# Nanobody changes against an archaeal DUF309 domain-containing protein

The target, a DUF309 domain-containing protein from Archaea: MPPSAQPLSADEEAALEEGCALFDEGKFWHAHESWEDLWNDLKRRSAASNEILLIQGLIQTAALLLHHQRKNRGGVEKQWAKLKPKLDGWTTAWGLDIATHFTVIQSYAEDAGEWTLRAEHHQLPRA

The starting nanobody, numbered sequentially rather than by an antibody scheme: QVQLQESGGGLVQSGGSLRLSCAASRNLGSRYDMGWYRQAPGNQRELVASINSDGITSYVDSVKGRFTISRDIAENTVYLQMNSLNPEDTAVYYCKGSRNIRSYTLEYWGKGTQVTVSS

Backbone model:
């Protein structure tokens, strides 16, 4: 059974949506900072561990794309290794298509060293 | 990318009241500082009222006791209740939202709504 996520509070949803908007603009470092607010909110209220790992994984997808833009193979590979166990197995959560996002991020991880993909043109998939 | 849309402006007689609304295009939550600014012809845009992320309000002296800023987090809307209006309050009123994110500032402005106070 795929995991499911609980609804977010208003402030938590705002942090998610802010990060998504920045991600869609290709501002991955800023998306990462906005999503850290959600990560801290979930930790503070002791949310389910898979939800805390989910937002950590999303943060790491933004970091992966930042390293890809910088052609930093080691950074890309490190972030992929960290995020894979956190995102693998999700379908949708919080209005996002996690499974599709994971597949897109995997293609960037495989592109490390080739640098053929352009991260700033990808929209974060919605469910 | 957030769009702020003001409404509630118009023509009102001196001594009257208006309620301005500012709706955001996405959920901003409570972490944004929100404010109302106004600009009369020939003048610089000036802060009128603000409400910060902690809910603390501030007003320029000329509107204290007459204007009240408030927000409805669930509706993504900020209000300005304007009472005891006088002709000097005539201006275009702008909504602003801003948020500091560690090393980054987000700032959004509405397009404004005209308030005209006749004698």
């Amino acid at each position: 059974m795929p995991p499911s996520a609980q609804p977010l509070s208003a402030d938590e949803e705002a942090a998610l949506e802010e990060g998504c908007a920045l991600f869609d603009e290709g501002k991955f470092w800023h998306a990462h900072e906005s999503w850290e607010d959600l990560w801290n909110d979930l930790k503070r209220r002791s949310a389910a561990s898979n939800e805390i790992l989910l937002i950590q994984g999303l943060i790491q997808t933004a970091a992966l794309l930042l390293h890809h833009q910088r052609k930093n193979r080691g950074g890309v590979e490190k972030q992929w290794a960290k995020l894979k166990p956190k995102l693998d197995g999700w379908t949708t959560a919080w209005g996002l298509d996690i499974a599709t996002h994971f597949t897109v991020i995997q293609s960037y991880a495989e592109d490390a060293g080739e640098w053929t993909l352009r991260a700033e043109h990808h929209q974060l998939p919605r469910a | 990318q957030v769009q702020l849309q003001e409404s509630g402006g118009g023509l009102v007689q001196s001594g009257g009241s208006l309620r301005l609304s500012c709706a955001a295009s996405r959920n901003l939550g409570s972490r944004y500082d929100m404010g109302w600014y106004r600009q009369a012809p020939g003048n610089q845009r000036e802060l009128v009222a603000s409400i910060n992320s902690d809910g603390i309000t501030s007003y320029v002296d000329s509107v204290k006791g007459r204007f009240t800023i408030s927000r409805d987090i669930a509706e993504n809307t900020v209000y300005l209740q304007m009472n005891s209006l006088n002709p000097e309050d005539t201006a275009v009123y702008y909504c602003k939202g801003s948020r500091n994110i560690r090393s980054y500032t987000l700032e959004y402005w509405g397009k404004g709504t005209q308030v005209t106070v006749s004698s």

All structures and binding outcomes here were computed predictions, and none was measured experimentally.

## Leu28Ile + Gly29Ile + Arg99Lys + Leu106Met

In the binder's CDR1, Leu28 and Gly29 grazed the target around Ala14. In CDR3, Arg99 formed salt bridges with target Glu18 and Asp37, and Leu106 rested against Glu18. This mutant was expected to bind far less avidly than the starting design, which remained the reference (the best design so far). It had no reliable binding pose, so no single change could be blamed.

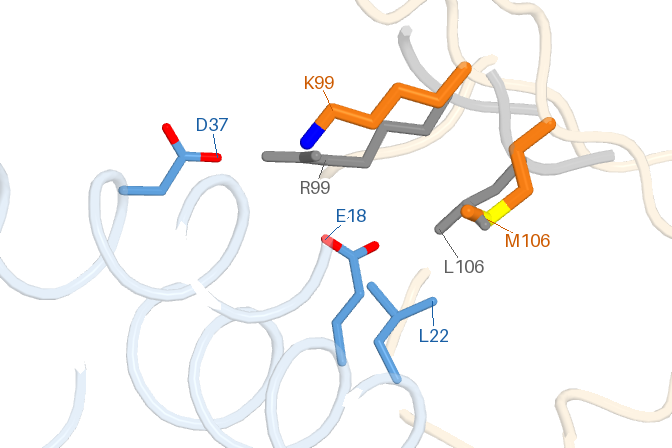
Leu106Met and Arg99Lys, overlaid on the earlier pose near target Glu18, Leu22 and Asp37, with old side chains gray, new ones orange and target residues blue. These views use one predicted model apiece and draw its polar contacts as dashes; the description keeps to bonds found in a majority of the models.

## Met34Phe + Ser58Asn + Ser98Ala + Ile101Lys

Binder Ile101, in CDR3, lay against target Glu33, while Met34 (CDR1), Ser58 (CDR2) and Ser98 (CDR3) made no lasting target contact. The predicted outcome was a gain in binding, and the mutant became the reference. Lys101 kept the Glu33 contact and added salt bridges to target Glu18 and Asp37, while the other new residues stayed clear. A positive charge in this acidic patch was the likeliest explanation, though it was not tested alone.

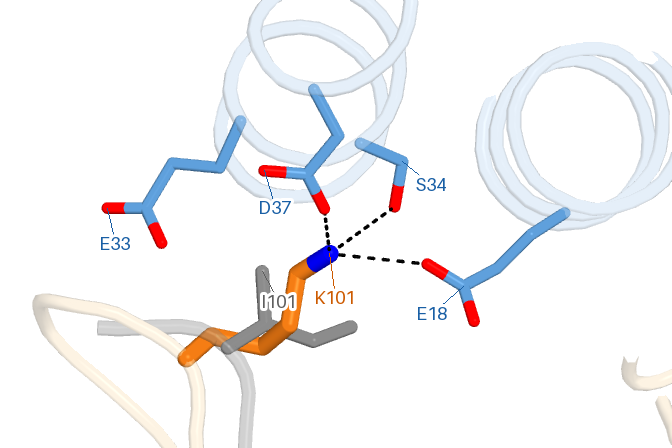
Ile101Lys with target Glu18, Glu33, Ser34 and Asp37.

## Tyr104Asn

The binder's CDR3 Tyr104 lay against target His30 and Glu33 and hydrogen-bonded to the His30 backbone. Introducing asparagine left predicted affinity about unchanged, and the reference was kept. Asn104 only brushed target Trp29 and His30, and binder Lys101 lost its salt bridges. New bridges from binder Arg31 to target Asp11 and binder Arg102 to target Glu18 may have compensated.

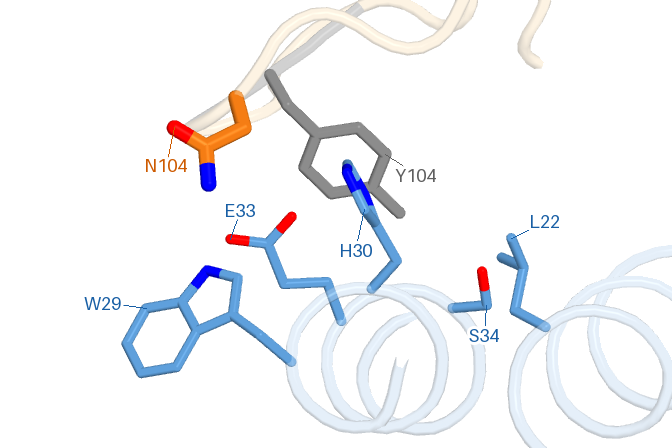
Tyr104Asn with target Leu22, Trp29, His30, Glu33 and Ser34.

## Leu28Phe

Binder Leu28 made only glancing contact with target Ala14. With phenylalanine there, computed affinity went up, and this mutant became the reference. The ring itself hardly touched the target, but binder Arg26 and Asn27 gained contacts with target Glu17, and binder Arg31 settled against target Asp11. Phe28 probably helped by shaping CDR1.

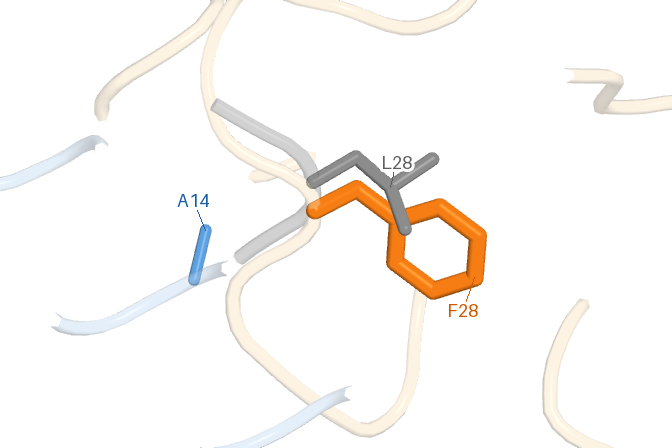
Leu28Phe with target Ala14.

## Gly29Lys + Tyr104Arg

Binder Gly29 skimmed target Asp11 and Ala14, and Tyr104 still lay against target His30 and Glu33. The model estimated that these changes greatly diminished binding, so the reference stood. No dependable pose emerged. CDR1 may have needed the flexibility of glycine, and added positive charge evidently did not guarantee a benefit on this acidic surface.

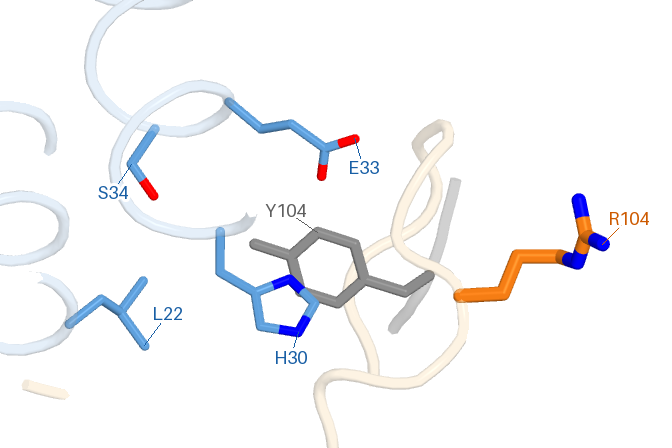
Tyr104Arg with target Leu22, His30, Glu33 and Ser34.

## Asn27Arg + Arg99Tyr + Leu106Phe + Tyr108Phe

Binder Asn27 contacted target Ala10, Ala14 and Glu17, and Arg99 paired with target Glu18 and Asp37. Binder Leu106 sat against target Glu18 and Leu22, the latter also grazed by CDR3 Tyr108. The predicted change in binding was a large decrease, and the mutant was dropped. The model could not place it with confidence. Removing a salt-bridging arginine and enlarging contact residues were both plausible causes.

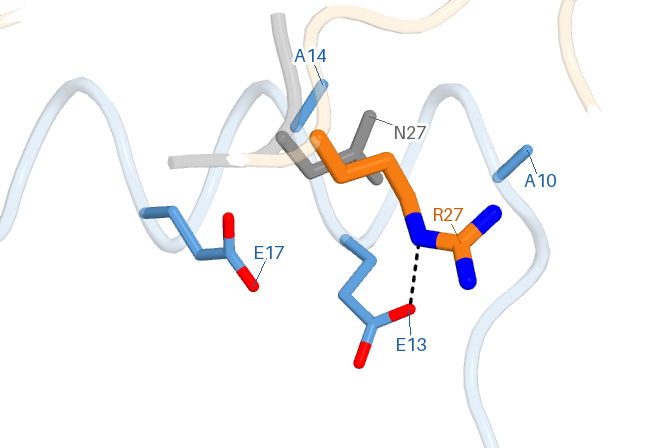
Asn27Arg with target Ala10, Glu13, Ala14 and Glu17.

## Asn100Arg + Ser103Tyr

In the binder's CDR3, Asn100 had no stable target contact, while Ser103 hydrogen-bonded to target Trp29 and Glu33. This mutant was expected to bind more avidly than the reference, and replaced it. Neither new residue held a steady contact. Binder Tyr104 gained packing against target Trp29 but lost its hydrogen bond to His30, and binder Arg99 lost its bridge to target Glu18. These contacts did not explain the gain; loop shape or overall charge may have contributed.

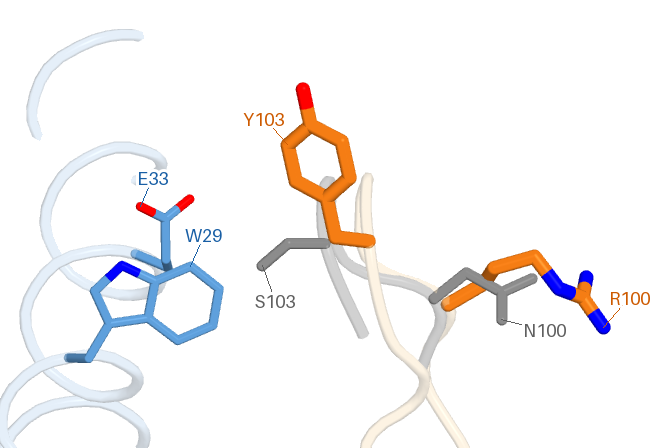
Ser103Tyr and Asn100Arg with target Trp29 and Glu33.

## Arg31Gln + Leu106Phe

The binder's CDR1 Arg31 formed salt bridges with target Asp11 and Asp41, despite lying near the like-charged Arg44. Binder Leu106 touched target Glu18 and Leu22. The computed outcome was a heavy loss of binding, leaving the reference in place. No trustworthy pose was found. Neutral glutamine could not form salt bridges, and phenylalanine may have been too bulky, but the effects were not separated.

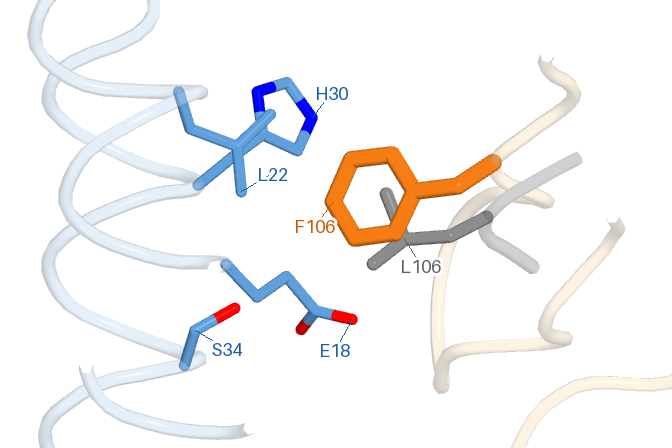
Leu106Phe with target Glu18, Leu22, His30 and Ser34.

## Asn27Ser + Phe28Pro

Binder Asn27 hydrogen-bonded to target Ala10, Glu13 and Glu17 and packed against Ala14, which Phe28 only skimmed. Introducing these changes sharply decreased predicted affinity, and they were discarded. Ser27 and Pro28 merely grazed Ala14, and binder Arg26 came away from target Glu18. Serine was perhaps too short for the hydrogen bonds, and proline may have distorted the loop.

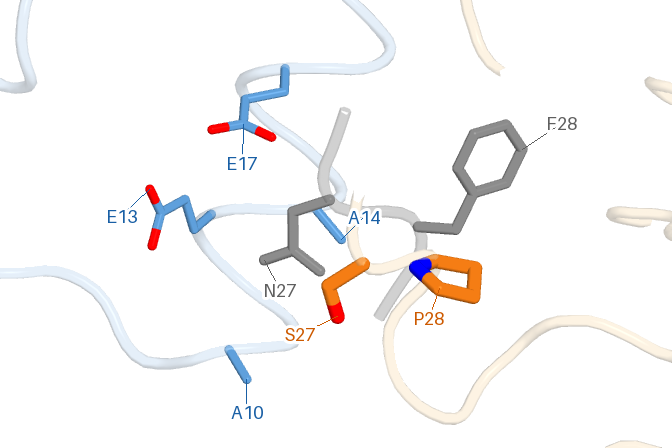
Asn27Ser and Phe28Pro with target Ala10, Glu13, Ala14 and Glu17.

## Phe28Leu + Lys101Phe

Binder Phe28 lay lightly on target Ala14, and Lys101 bridged target Glu18 and Asp37. With these changes, modelled affinity fell steeply, so the reference stayed. Phe101 packed against target Glu33 and Ser34 but offered no charge, although binder Arg99 regained its bridge to Glu18. Leu28 still grazed Ala14, while binder Arg26 and Asn27 lost hold of target Glu17. Both loops probably contributed.

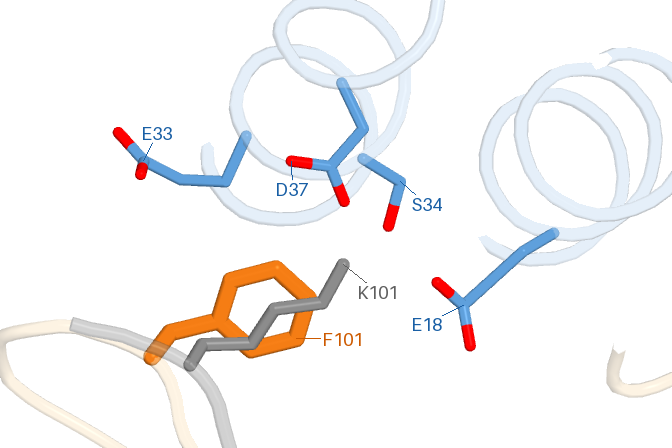
Lys101Phe with target Glu18, Glu33, Ser34 and Asp37.

## Lys101Tyr + Tyr104Ser + Leu106Ile + Tyr108Asn

In the binder's CDR3, Lys101 paired with target Glu18 and Asp37, and Tyr104 covered target Trp29, His30 and Glu33. Binder Leu106 met target Glu18 and Leu22, and Tyr108 brushed Leu22. The model estimated much weaker binding, and the mutant was set aside. Its pose was uncertain, plausibly because the loop gave up charge and packing surface at once.

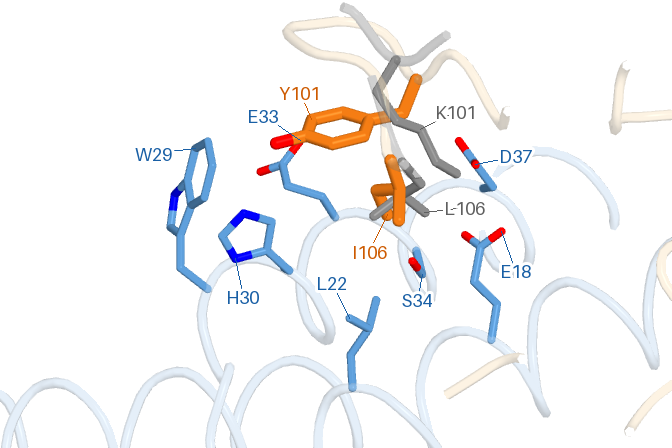
Lys101Tyr and Leu106Ile, overlaid on the earlier pose near target Glu18, Leu22, Trp29, His30, Glu33, Ser34 and Asp37.

## Leu106Ile

Binder Leu106 spanned target Glu18 and Leu22. The predicted change in binding was a decrease, and leucine was retained. Ile106 kept the Glu18 contact but no longer packed against Leu22. Isoleucine branches closer to the backbone, so shape probably mattered here as well as hydrophobicity.

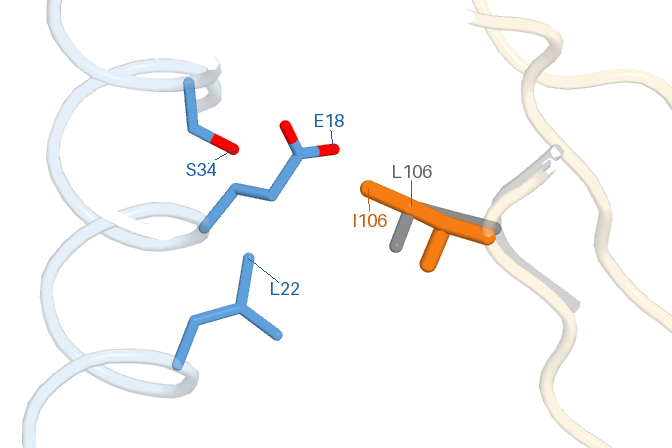
Leu106Ile with target Glu18, Leu22 and Ser34.

## Phe28Leu

Binder Phe28 had just its light contact with target Ala14. This mutant was expected to bind less avidly than the reference, and was not kept. Leu28 touched Ala14 as lightly, but binder Asn27 lost its hydrogen bonds to target Glu13 and Glu17, supporting an indirect role for the ring. The drop was smaller than with Phe28Leu + Lys101Phe, suggesting that replacing Lys101 had carried its own cost.

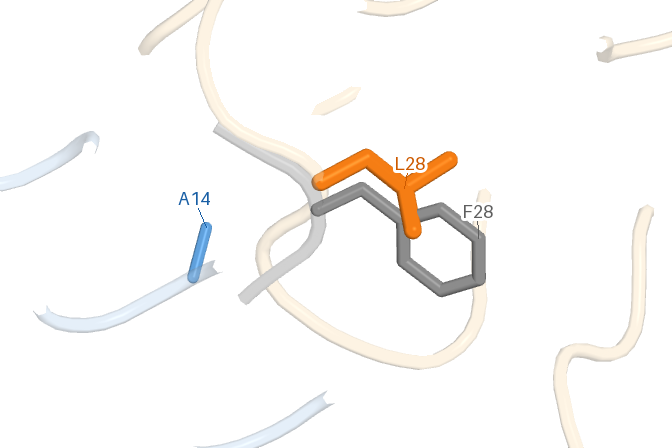
Phe28Leu with target Ala14.

## Arg26Pro + Tyr104Phe

The binder's CDR1 Arg26 lay along target Glu17 and Glu18, and Tyr104 covered target Trp29, His30 and Glu33. The computed outcome was a loss of binding, and the reference held. Phe104 preserved the tyrosine's packing, whereas Pro26 touched only Glu17 and binder Asn27 lost its bond to target Glu13. That pointed toward the proline, without isolating it.

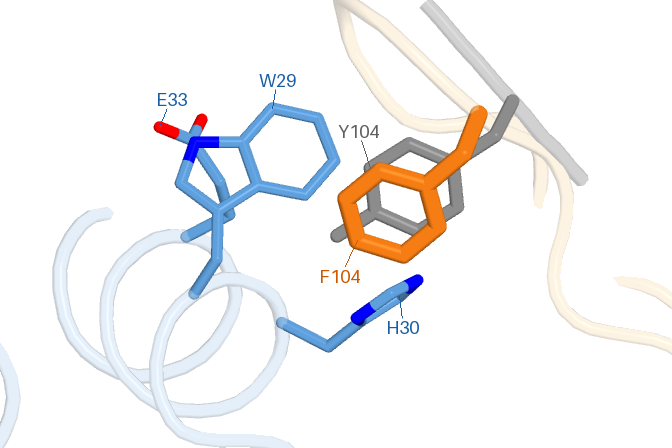
Tyr104Phe with target Trp29, His30 and Glu33.

## Tyr32Lys

The binder's CDR1 Tyr32 hydrogen-bonded to target Glu18. Introducing lysine greatly decreased predicted affinity, so tyrosine stayed. Lys32 formed no salt bridge and only skimmed target Ala14 and Glu18. Binder Tyr108 picked up a hydrogen bond to Glu18, but binder Arg26 and Asn27 both lost contacts. The rigid ring had probably supported CDR1 while positioning its hydroxyl.

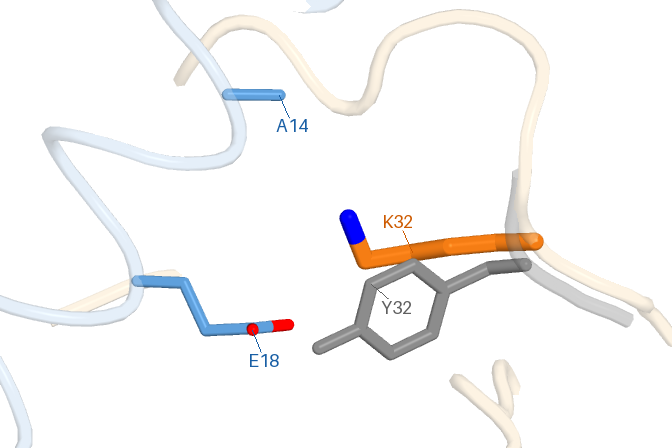
Tyr32Lys with target Ala14 and Glu18.

## Asn27Ile + Phe28Tyr + Arg31Ala + Leu106Glu

Binder Asn27 bonded to target Ala10, Glu13 and Glu17, and Phe28 grazed target Ala14. Binder Arg31 paired with target Asp11 and Asp41, and Leu106 touched target Glu18 and Leu22. With these changes, computed affinity dropped sharply, and none was carried forward. No credible pose remained. Lost polar contacts and a new negative charge near Glu18 were likely contributors.

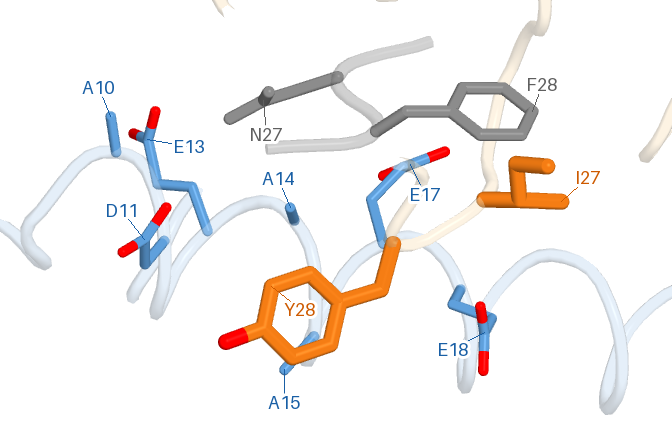
Phe28Tyr and Asn27Ile with target Ala10, Asp11, Glu13, Ala14, Ala15, Glu17 and Glu18.

## Phe28Leu + Lys101Arg

Binder Phe28 skimmed target Ala14, and Lys101 bridged target Glu18 and Asp37. The model estimated that these changes diminished binding, and the reference was retained. Arg101 kept the bridges and added contacts with target Glu33 and Ser34, but binder Asn27 again lost its bonds to target Glu13 and Glu17. The result resembled Phe28Leu alone, suggesting that arginine was tolerated.

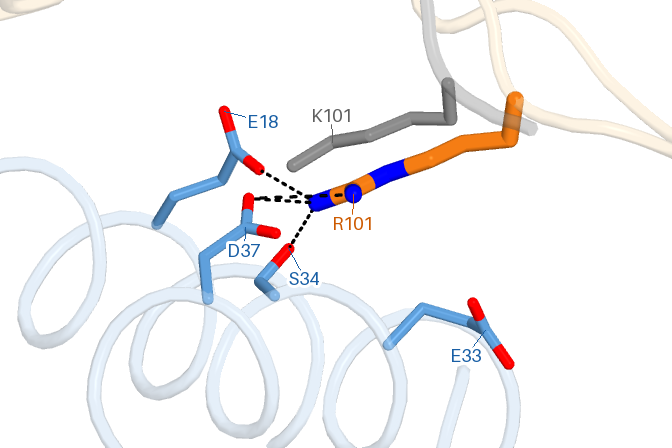
Lys101Arg with target Glu18, Glu33, Ser34 and Asp37.

## The resulting design and the target's preferences

The best design carried Leu28Phe + Met34Phe + Ser58Asn + Ser98Ala + Asn100Arg + Ile101Lys + Ser103Tyr. It had a confidently modelled interface and was predicted to bind far better than the start.

Its sequence: QVQLQESGGGLVQSGGSLRLSCAASRNFGSRYDFGWYRQAPGNQRELVASINSDGITNYVDSVKGRFTISRDIAENTVYLQMNSLNPEDTAVYYCKGARRKRYYTLEYWGKGTQVTVSS

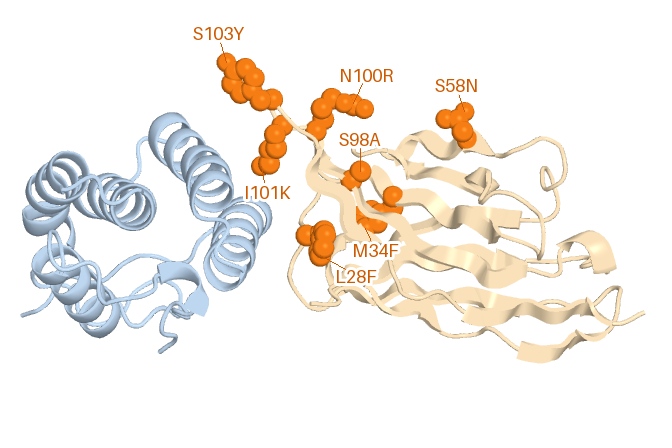
The whole final complex, with the target pale blue, the binder pale orange and side chains that differ from the start as orange spheres.

On this acidic, helical surface, the predictions favored well-placed positive charges: binder Arg31 facing target Asp11 and Asp41, Arg99 facing Asp37, and lysine or perhaps arginine at 101 between Glu18 and Asp37. In CDR1 they favored Asn27 and Tyr32 for hydrogen bonding, with Phe28 as a likely loop support. Binder Ser30, bonded to target Asp11, was never varied. In CDR3, leucine at 106 suited target Leu22, while the ring at 104 appeared more replaceable.

The predictions argued against lysine at binder position 32, isoleucine at 106 and leucine at 28. Less certainly, since the changes came in groups, they also disfavored prolines in CDR1, large residues at 29, replacing Asn27, and removing the positive charge at 31, 99 or 101.